Interviewer: The target is Leucine-responsive regulatory protein: MTEIGLDRTDRKILAELQRDGRLSNQELAERVSLSPSPCLRRVRRLEEQGYIKRYAALVDAKKVGLGLLAYVTIRLNKHVGGSHAPMADFHSDVQLWPEVVECYAMSGDMDYLLRIQVEDLAHFSRFAMDTLMLHPAVVDMKSFFALQQIKETTELRV

The starting design is a 63-residue minibinder: MSEEEREEIRKFYEEALKLYEEWLRRSKNPEMREFLERRKKLVEEAYRKGDLNLPVVFYFEKD

This is the structural model for those sequences.
Amino acid sequence: MTEIGLDRTDRKILAELQRDGRLSNQELAERVSLSPSPCLRRVRRLEEQGYIKRYAALVDAKKVGLGLLAYVTIRLNKHVGGSHAPMADFHSDVQLWPEVVECYAMSGDMDYLLRIQVEDLAHFSRFAMDTLMLHPAVVDMKSFFALQQIKETTELRV
Amino acid sequence: MSEEEREEIRKFYEEALKLYEEWLRRSKNPEMREFLERRKKLVEEAYRKGDLNLPVVFYFEKD
């Protein structure tokens, strides 16, 4: 643990901020048993060193009308005519698709795994047919739909 | 599972069945059509029986 540059107090700070990123410095200091000044210096160092990469609000997808979560596996054709880098083309194109909130290169029999957050099946169908299946590099896709979200957390135990 | 969650899943199955019909209308590939027909029948039967655990899977393949 000390080999990665985090001490016990740093870990407490990370734990508290992952639960509530809007804590005031005074509230955070109290929770980790520090006075405000040394607490602030530790938080700034954790930010500067990249242990805290950013702060963002987490939005309830159903309340904003994006109630369908899908995972899609993609297989690419690595020899698309006219393109010498179909994987690089796919990587850049996926950045432009607001429906795709995560994209991973996968080990195993598939090339990519996409996490897709959309309104409903009609929205998903338009995206799949009009964007994914029309993409020159895409050979096949397989979609899975989350019917019930049992657990969701962004917290990492440190 | 709550009744509200079961009703949401039921509505999802209803929408999926509409999309299977739409995709069958658009598909020209005989193997894909056969796959879609088999999946549609499974989803229809699960819906009728109230078996809300059958996955809805869309699979597409280009030549």

How does it sit?

Designer: It has two helices and a short strand near its C-terminus, but no reliable placement on the target. All structures and binding effects here are computed, and none has been checked by experiment.

Interviewer: What does Leu19Asn + Lys62Arg do to the binder?

Designer: Leu19 is in the first helix and Lys62 in the tail, neither with assignable contacts. Predicted binding is reduced. The placement stays uncertain, so contacts cannot explain why.

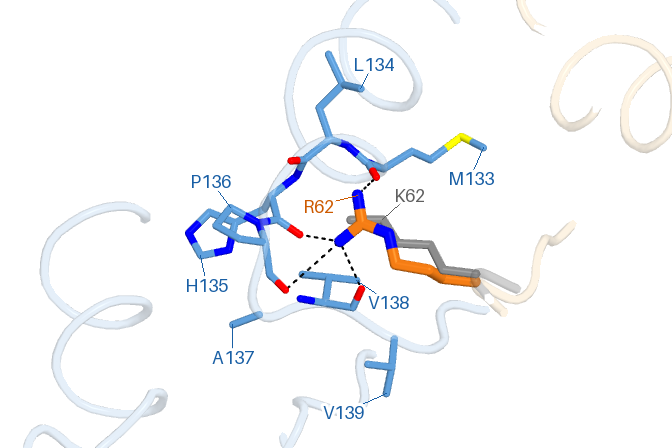
Lys62Arg with target Met133, His135 and Val138, showing the old side chain in gray, the new in orange and target residues in blue. These views use one predicted model apiece and draw its polar contacts as dashes; the text counts only contacts that most of the models share.

Interviewer: And Val56Phe + Phe58Ser?

Designer: This adds a ring just before the strand and removes one within it, where partners are likewise unknown. The pair is predicted to be deleterious, and the binder remains unplaced.

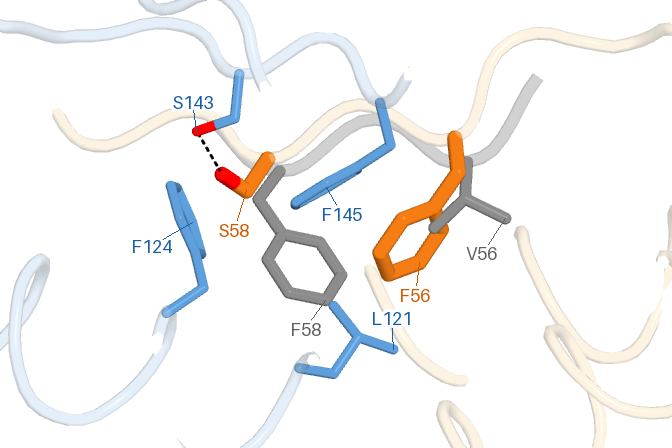
Val56Phe + Phe58Ser with target Leu121, Phe124, Ser143 and Phe145.

Interviewer: What about Glu15Lys + Leu52Trp + Phe60Leu?

Designer: These reverse a first-helix charge, enlarge a loop residue and shrink a strand residue. Predicted affinity decreases, with no trustworthy contacts before or after. The start remains the reference, meaning the best design so far.

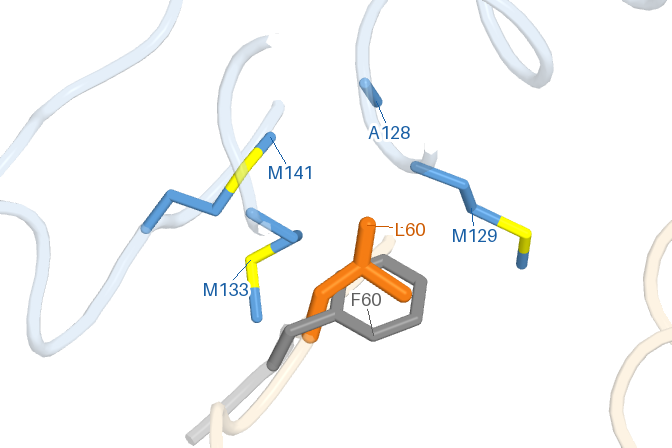
Phe60Leu with target Ala128, Met129, Met133 and Met141.

Interviewer: What happens with Ile9Arg?

Designer: Ile9, in the first helix, has no defined partner. Predicted binding is greatly improved, and this becomes the reference. The binder now has a definite placement, with Arg9 against target Leu147. Arginine may suit this spot because its long stem can cover leucine while its charged tip stays in water.

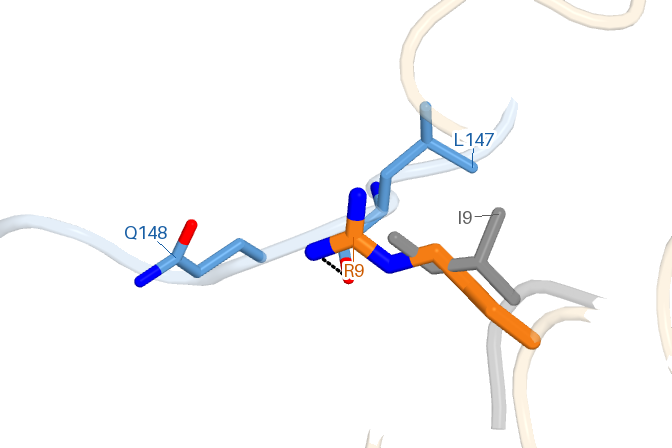
Ile9Arg with target Leu147 and Gln148.

Interviewer: How does Tyr59Phe fare?

Designer: Tyr59, on the strand, lies against target Asp140 and Lys142. Removing its hydroxyl is predicted to be about neutral, so tyrosine stays. Phenylalanine keeps only the Asp140 contact, suggesting that the hydroxyl adds little here.

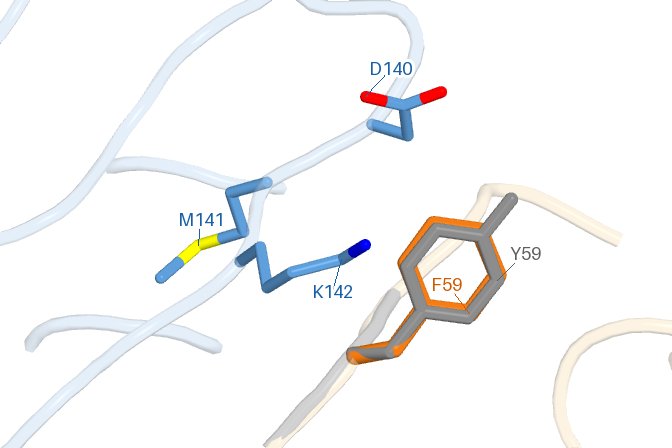
Tyr59Phe with target Asp140, Met141 and Lys142.

Interviewer: And Arg9Val + Ala16Trp?

Designer: Arg9 rests on target Leu147, and Ala16, in the same helix, grazes target Leu121. Predicted affinity decreases sharply, and the placement becomes uncertain. Losing arginine's reach or forcing in a bulky ring could each be responsible.

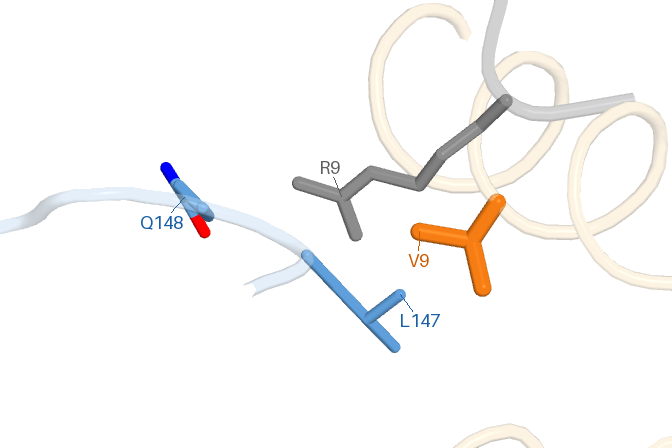
Arg9Val with target Leu147 and Gln148.

Interviewer: What about Val57Ile?

Designer: Val57, just before the strand, touches target Lys142 and Phe144. Predicted binding is essentially unchanged, and valine stays. Isoleucine meets the same partners, so its extra carbon seems merely tolerated.

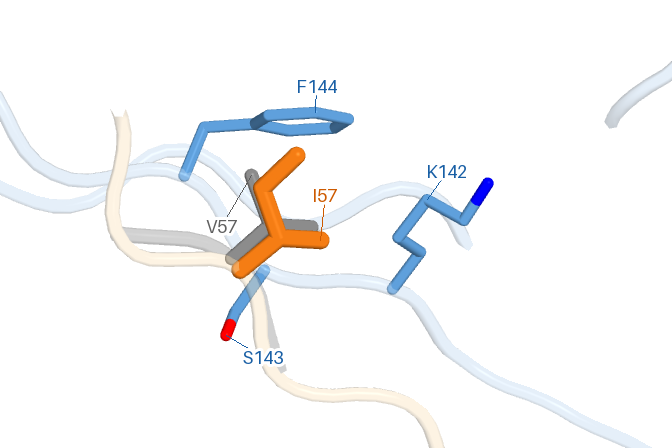
Val57Ile with target Lys142, Ser143 and Phe144.

Interviewer: And Phe12Leu + Val57Ile?

Designer: The additional site, Phe12 in the first helix, nestles among target Leu68, Leu121, Phe145 and Leu147. Predicted binding is greatly reduced, with no dependable placement. Since Val57Ile alone is neutral, Phe12Leu is the likely cause: leucine probably cannot span this hydrophobic patch as the ring does.

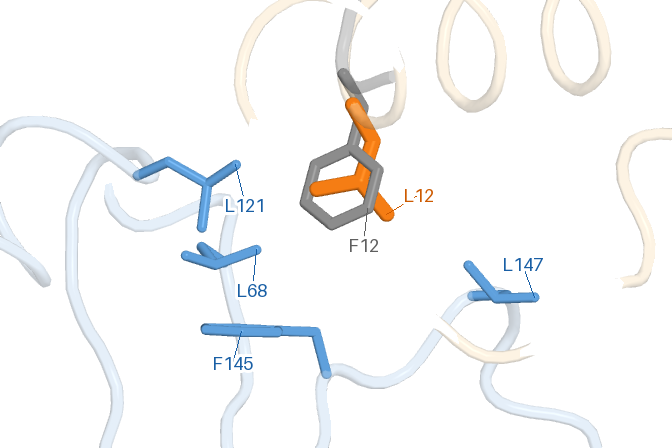
Phe12Leu with target Leu68, Leu121, Phe145 and Leu147.

Interviewer: What does Glu61Lys do?

Designer: Glu61, on the strand, lies against target Asp140. Predicted affinity increases, giving a new reference. Lysine keeps that contact, and replacing a negative charge beside aspartate with a positive one plausibly outweighs its closeness to target Arg75. Elsewhere, binder Phe60 gains target Phe124, while binder Lys62 loses contacts with target Met133 and Val138.

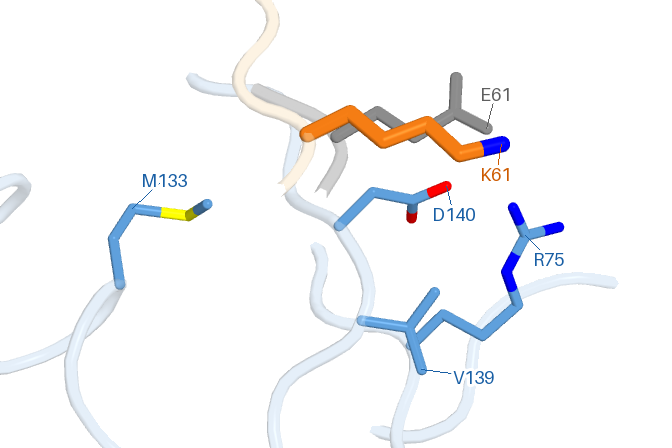
Glu61Lys with target Arg75 and Asp140.

Interviewer: How about Asn53Asp + Val57Leu + Phe58Leu?

Designer: In the loop, Asn53 brushes target Leu147, and Val57 meets target Lys142 and Phe144. Phe58 touches target Phe145 and pairs backbones with target Ser143. This step is predicted to be strongly deleterious, leaving no clear placement. Losing the ring may unsettle the strand pairing, but the other substitutions could also contribute.

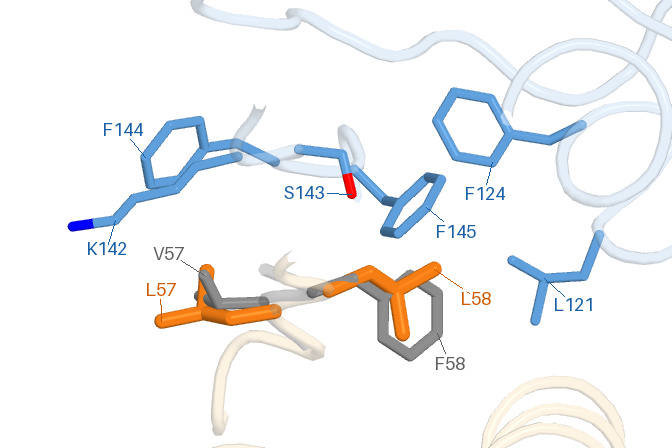
Val57Leu + Phe58Leu with target Lys142, Ser143, Phe144 and Phe145.

Interviewer: And Arg9His?

Designer: In this reference, Arg9 both touches target Leu147 and hydrogen-bonds to its backbone. Predicted binding is reduced. Histidine keeps both interactions, so they do not explain the result. The cost may lie farther away, where binder Tyr59 loses a hydrogen bond to target Asp140 and binder Phe60 leaves target Phe124.

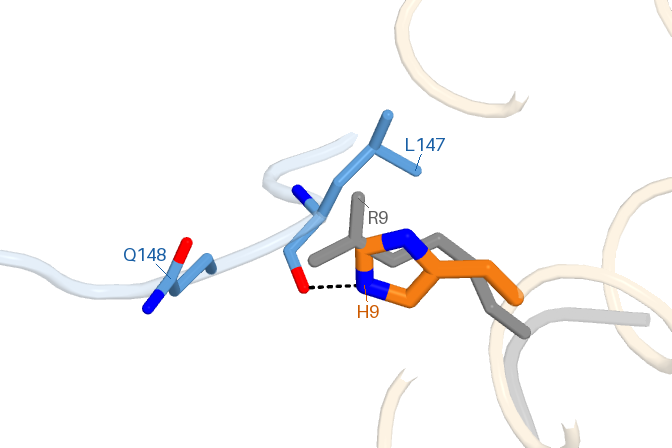
Arg9His with target Leu147 and Gln148.

Interviewer: What happens with Glu8Met?

Designer: Glu8, in the first helix, forms a salt bridge with the target's Lys62. Predicted affinity decreases. Uncharged methionine finds no lasting partner, and the lost bridge is a likely reason, although contacts also shift along the helix and strand.

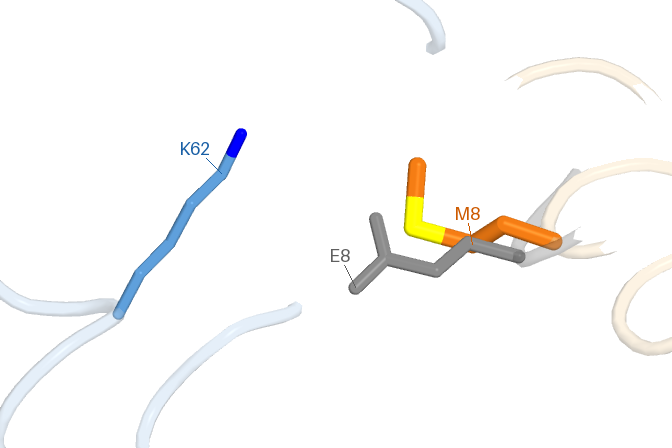
Glu8Met with target Lys62.

Interviewer: And Phe58Ala + Phe60Arg?

Designer: These strand residues pair backbones with target Ser143 and Met141, respectively. Phe58 also touches target Phe145, while Phe60 sits among target Phe124, Ala128, Met129, Met133 and Met141. Predicted binding is greatly reduced, and the binder has no settled position. Removing both rings while putting a charge into an oily pocket probably deprives the strand of its support.

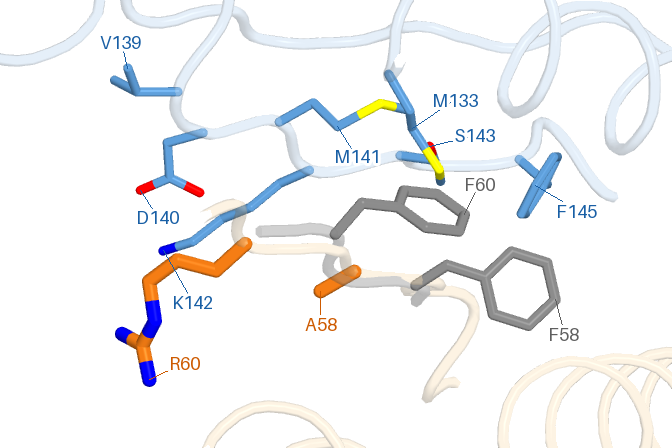
Phe58Ala + Phe60Arg with target Met133, Met141, Ser143 and Phe145.

Interviewer: What about Arg26Leu + Val57Ile + Phe60Met?

Designer: Arg26, in the first helix, only skims target Met129. Val57 meets target Lys142 and Phe144, and Phe60 fills the pocket just described. The combination is predicted to be beneficial and becomes the reference.

Leu26 now rests on target Met129, and Ile57 keeps valine's partners. Met60 retains target Met129, Met133 and the backbone pairing, while binder Trp23 gains target Phe124 and Ala128. Leucine may suit this nonpolar surface better, and flexible methionine may make room for tryptophan, but neither effect is isolated.

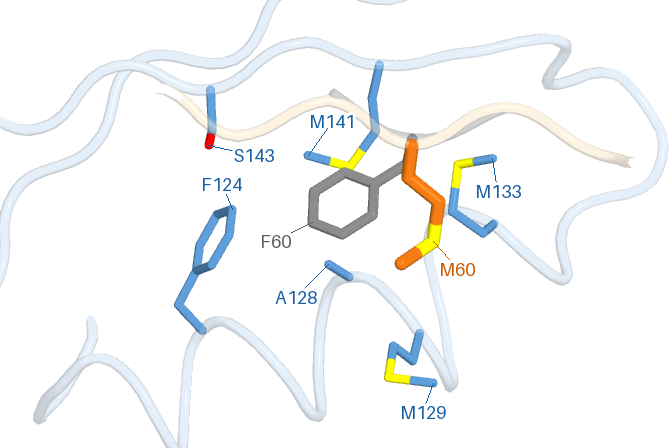
Phe60Met with target Phe124, Ala128, Met129, Met133 and Met141.

Interviewer: How does Arg9Tyr + Glu22Gln fare?

Designer: Arg9 lies on target Leu147, and Glu22, farther along the helix, just reaches target Ser125. Predicted affinity decreases steeply. Tyr9 still meets Leu147, Gln22 lightly touches target Ser125 and Met129, and binder Trp23 loses target Phe124. These modest shifts do not readily explain so large a drop.

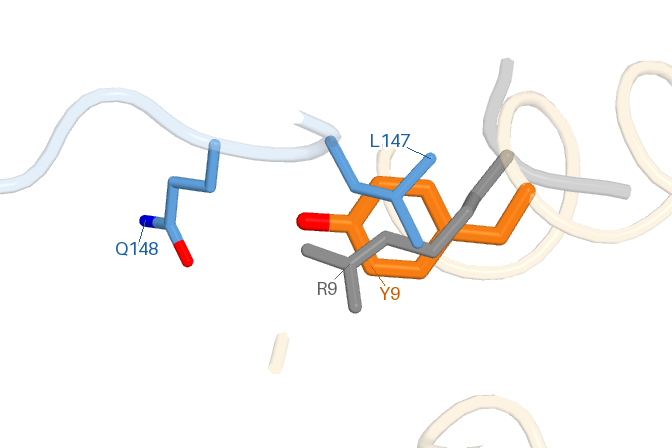
Arg9Tyr with target Leu147 and Gln148.

Interviewer: And Leu19Val + Met32Thr?

Designer: Leu19 touches target Leu121 and Ser125, whereas Met32, in the second helix, has no consistent target contact. Predicted binding is improved, and both are carried forward. Val19 keeps only Ser125, and Thr32 stays off the interface. Binder Glu15 and Phe58 now reach target Leu121, and binder Trp23 reaches target Met141. The smaller valine may let its neighbors settle closer, though Thr32 could contribute indirectly.

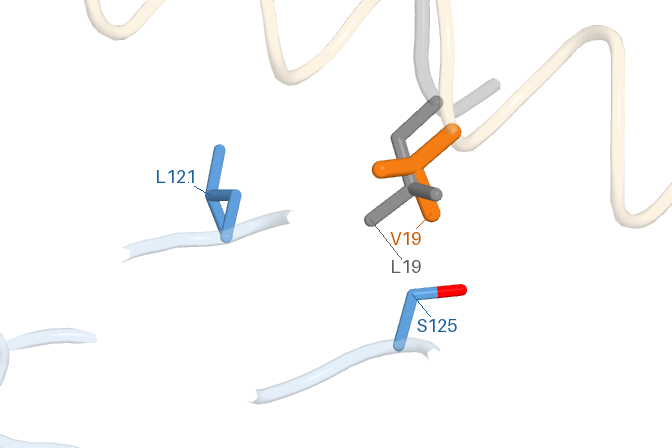
Leu19Val with target Leu121 and Ser125.

Interviewer: What about Arg9Leu + Phe12Met + Ile57Leu?

Designer: Arg9 touches target Leu147, Phe12 spans its hydrophobic patch, and Ile57 meets target Lys142 and Phe144. This step is predicted to be deleterious. Among those target partners, Leu9 keeps Leu147, but Met12 holds only Phe145 and Leu57 only Phe144. Thinner packing is a plausible cause, with no single substitution to blame.

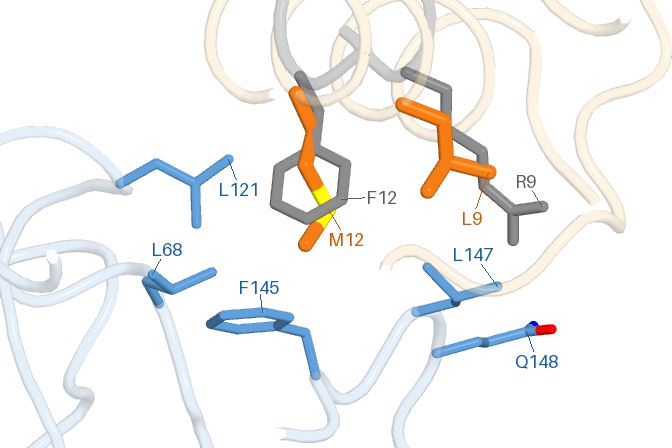
Arg9Leu + Phe12Met with target Leu68, Leu121, Phe145 and Leu147.

Interviewer: Which design comes out best overall?

Designer: The one carrying Ile9Arg + Leu19Val + Arg26Leu + Met32Thr + Val57Ile + Phe60Met + Glu61Lys: MSEEEREERRKFYEEALKVYEEWLRLSKNPETREFLERRKKLVEEAYRKGDLNLPVIFYMKKD

Its predicted binding is greatly improved over the start, and its interface is modeled with confidence.

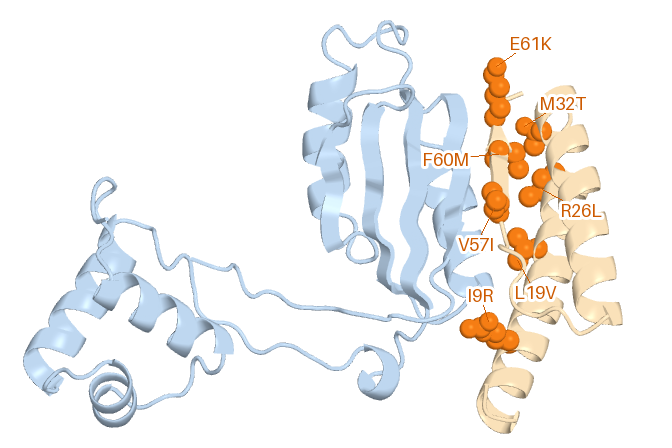
The final complex, with the target in pale blue, the binder in pale orange and side chains that differ from the start as orange spheres.

Interviewer: What does this target want from a binder?

Designer: The predictions favor a strand that pairs backbones with target Met141 and Ser143, beside a helix covering the adjoining hydrophobic surface. On that helix, they favor arginine at 9 against target Leu147 and a phenylalanine ring at 12 across target Leu68, Leu121, Phe145 and Leu147. Binder Trp23, never varied, covers target Phe124, Ala128, Met129 and Met141. A compact residue at 19 and a nonpolar one at 26 are favored, though only as parts of combinations.

Along and just before the binder's strand, the preference is for valine or isoleucine at 57, phenylalanine at 58, a sizable hydrophobic residue such as methionine at 60, and lysine over glutamate at 61, beside target Asp140. The predictions argue against replacing binder Arg9, removing the rings at 12 or 58, putting a charge at 60, or giving up the acid at 8 that can pair with the target's Lys62.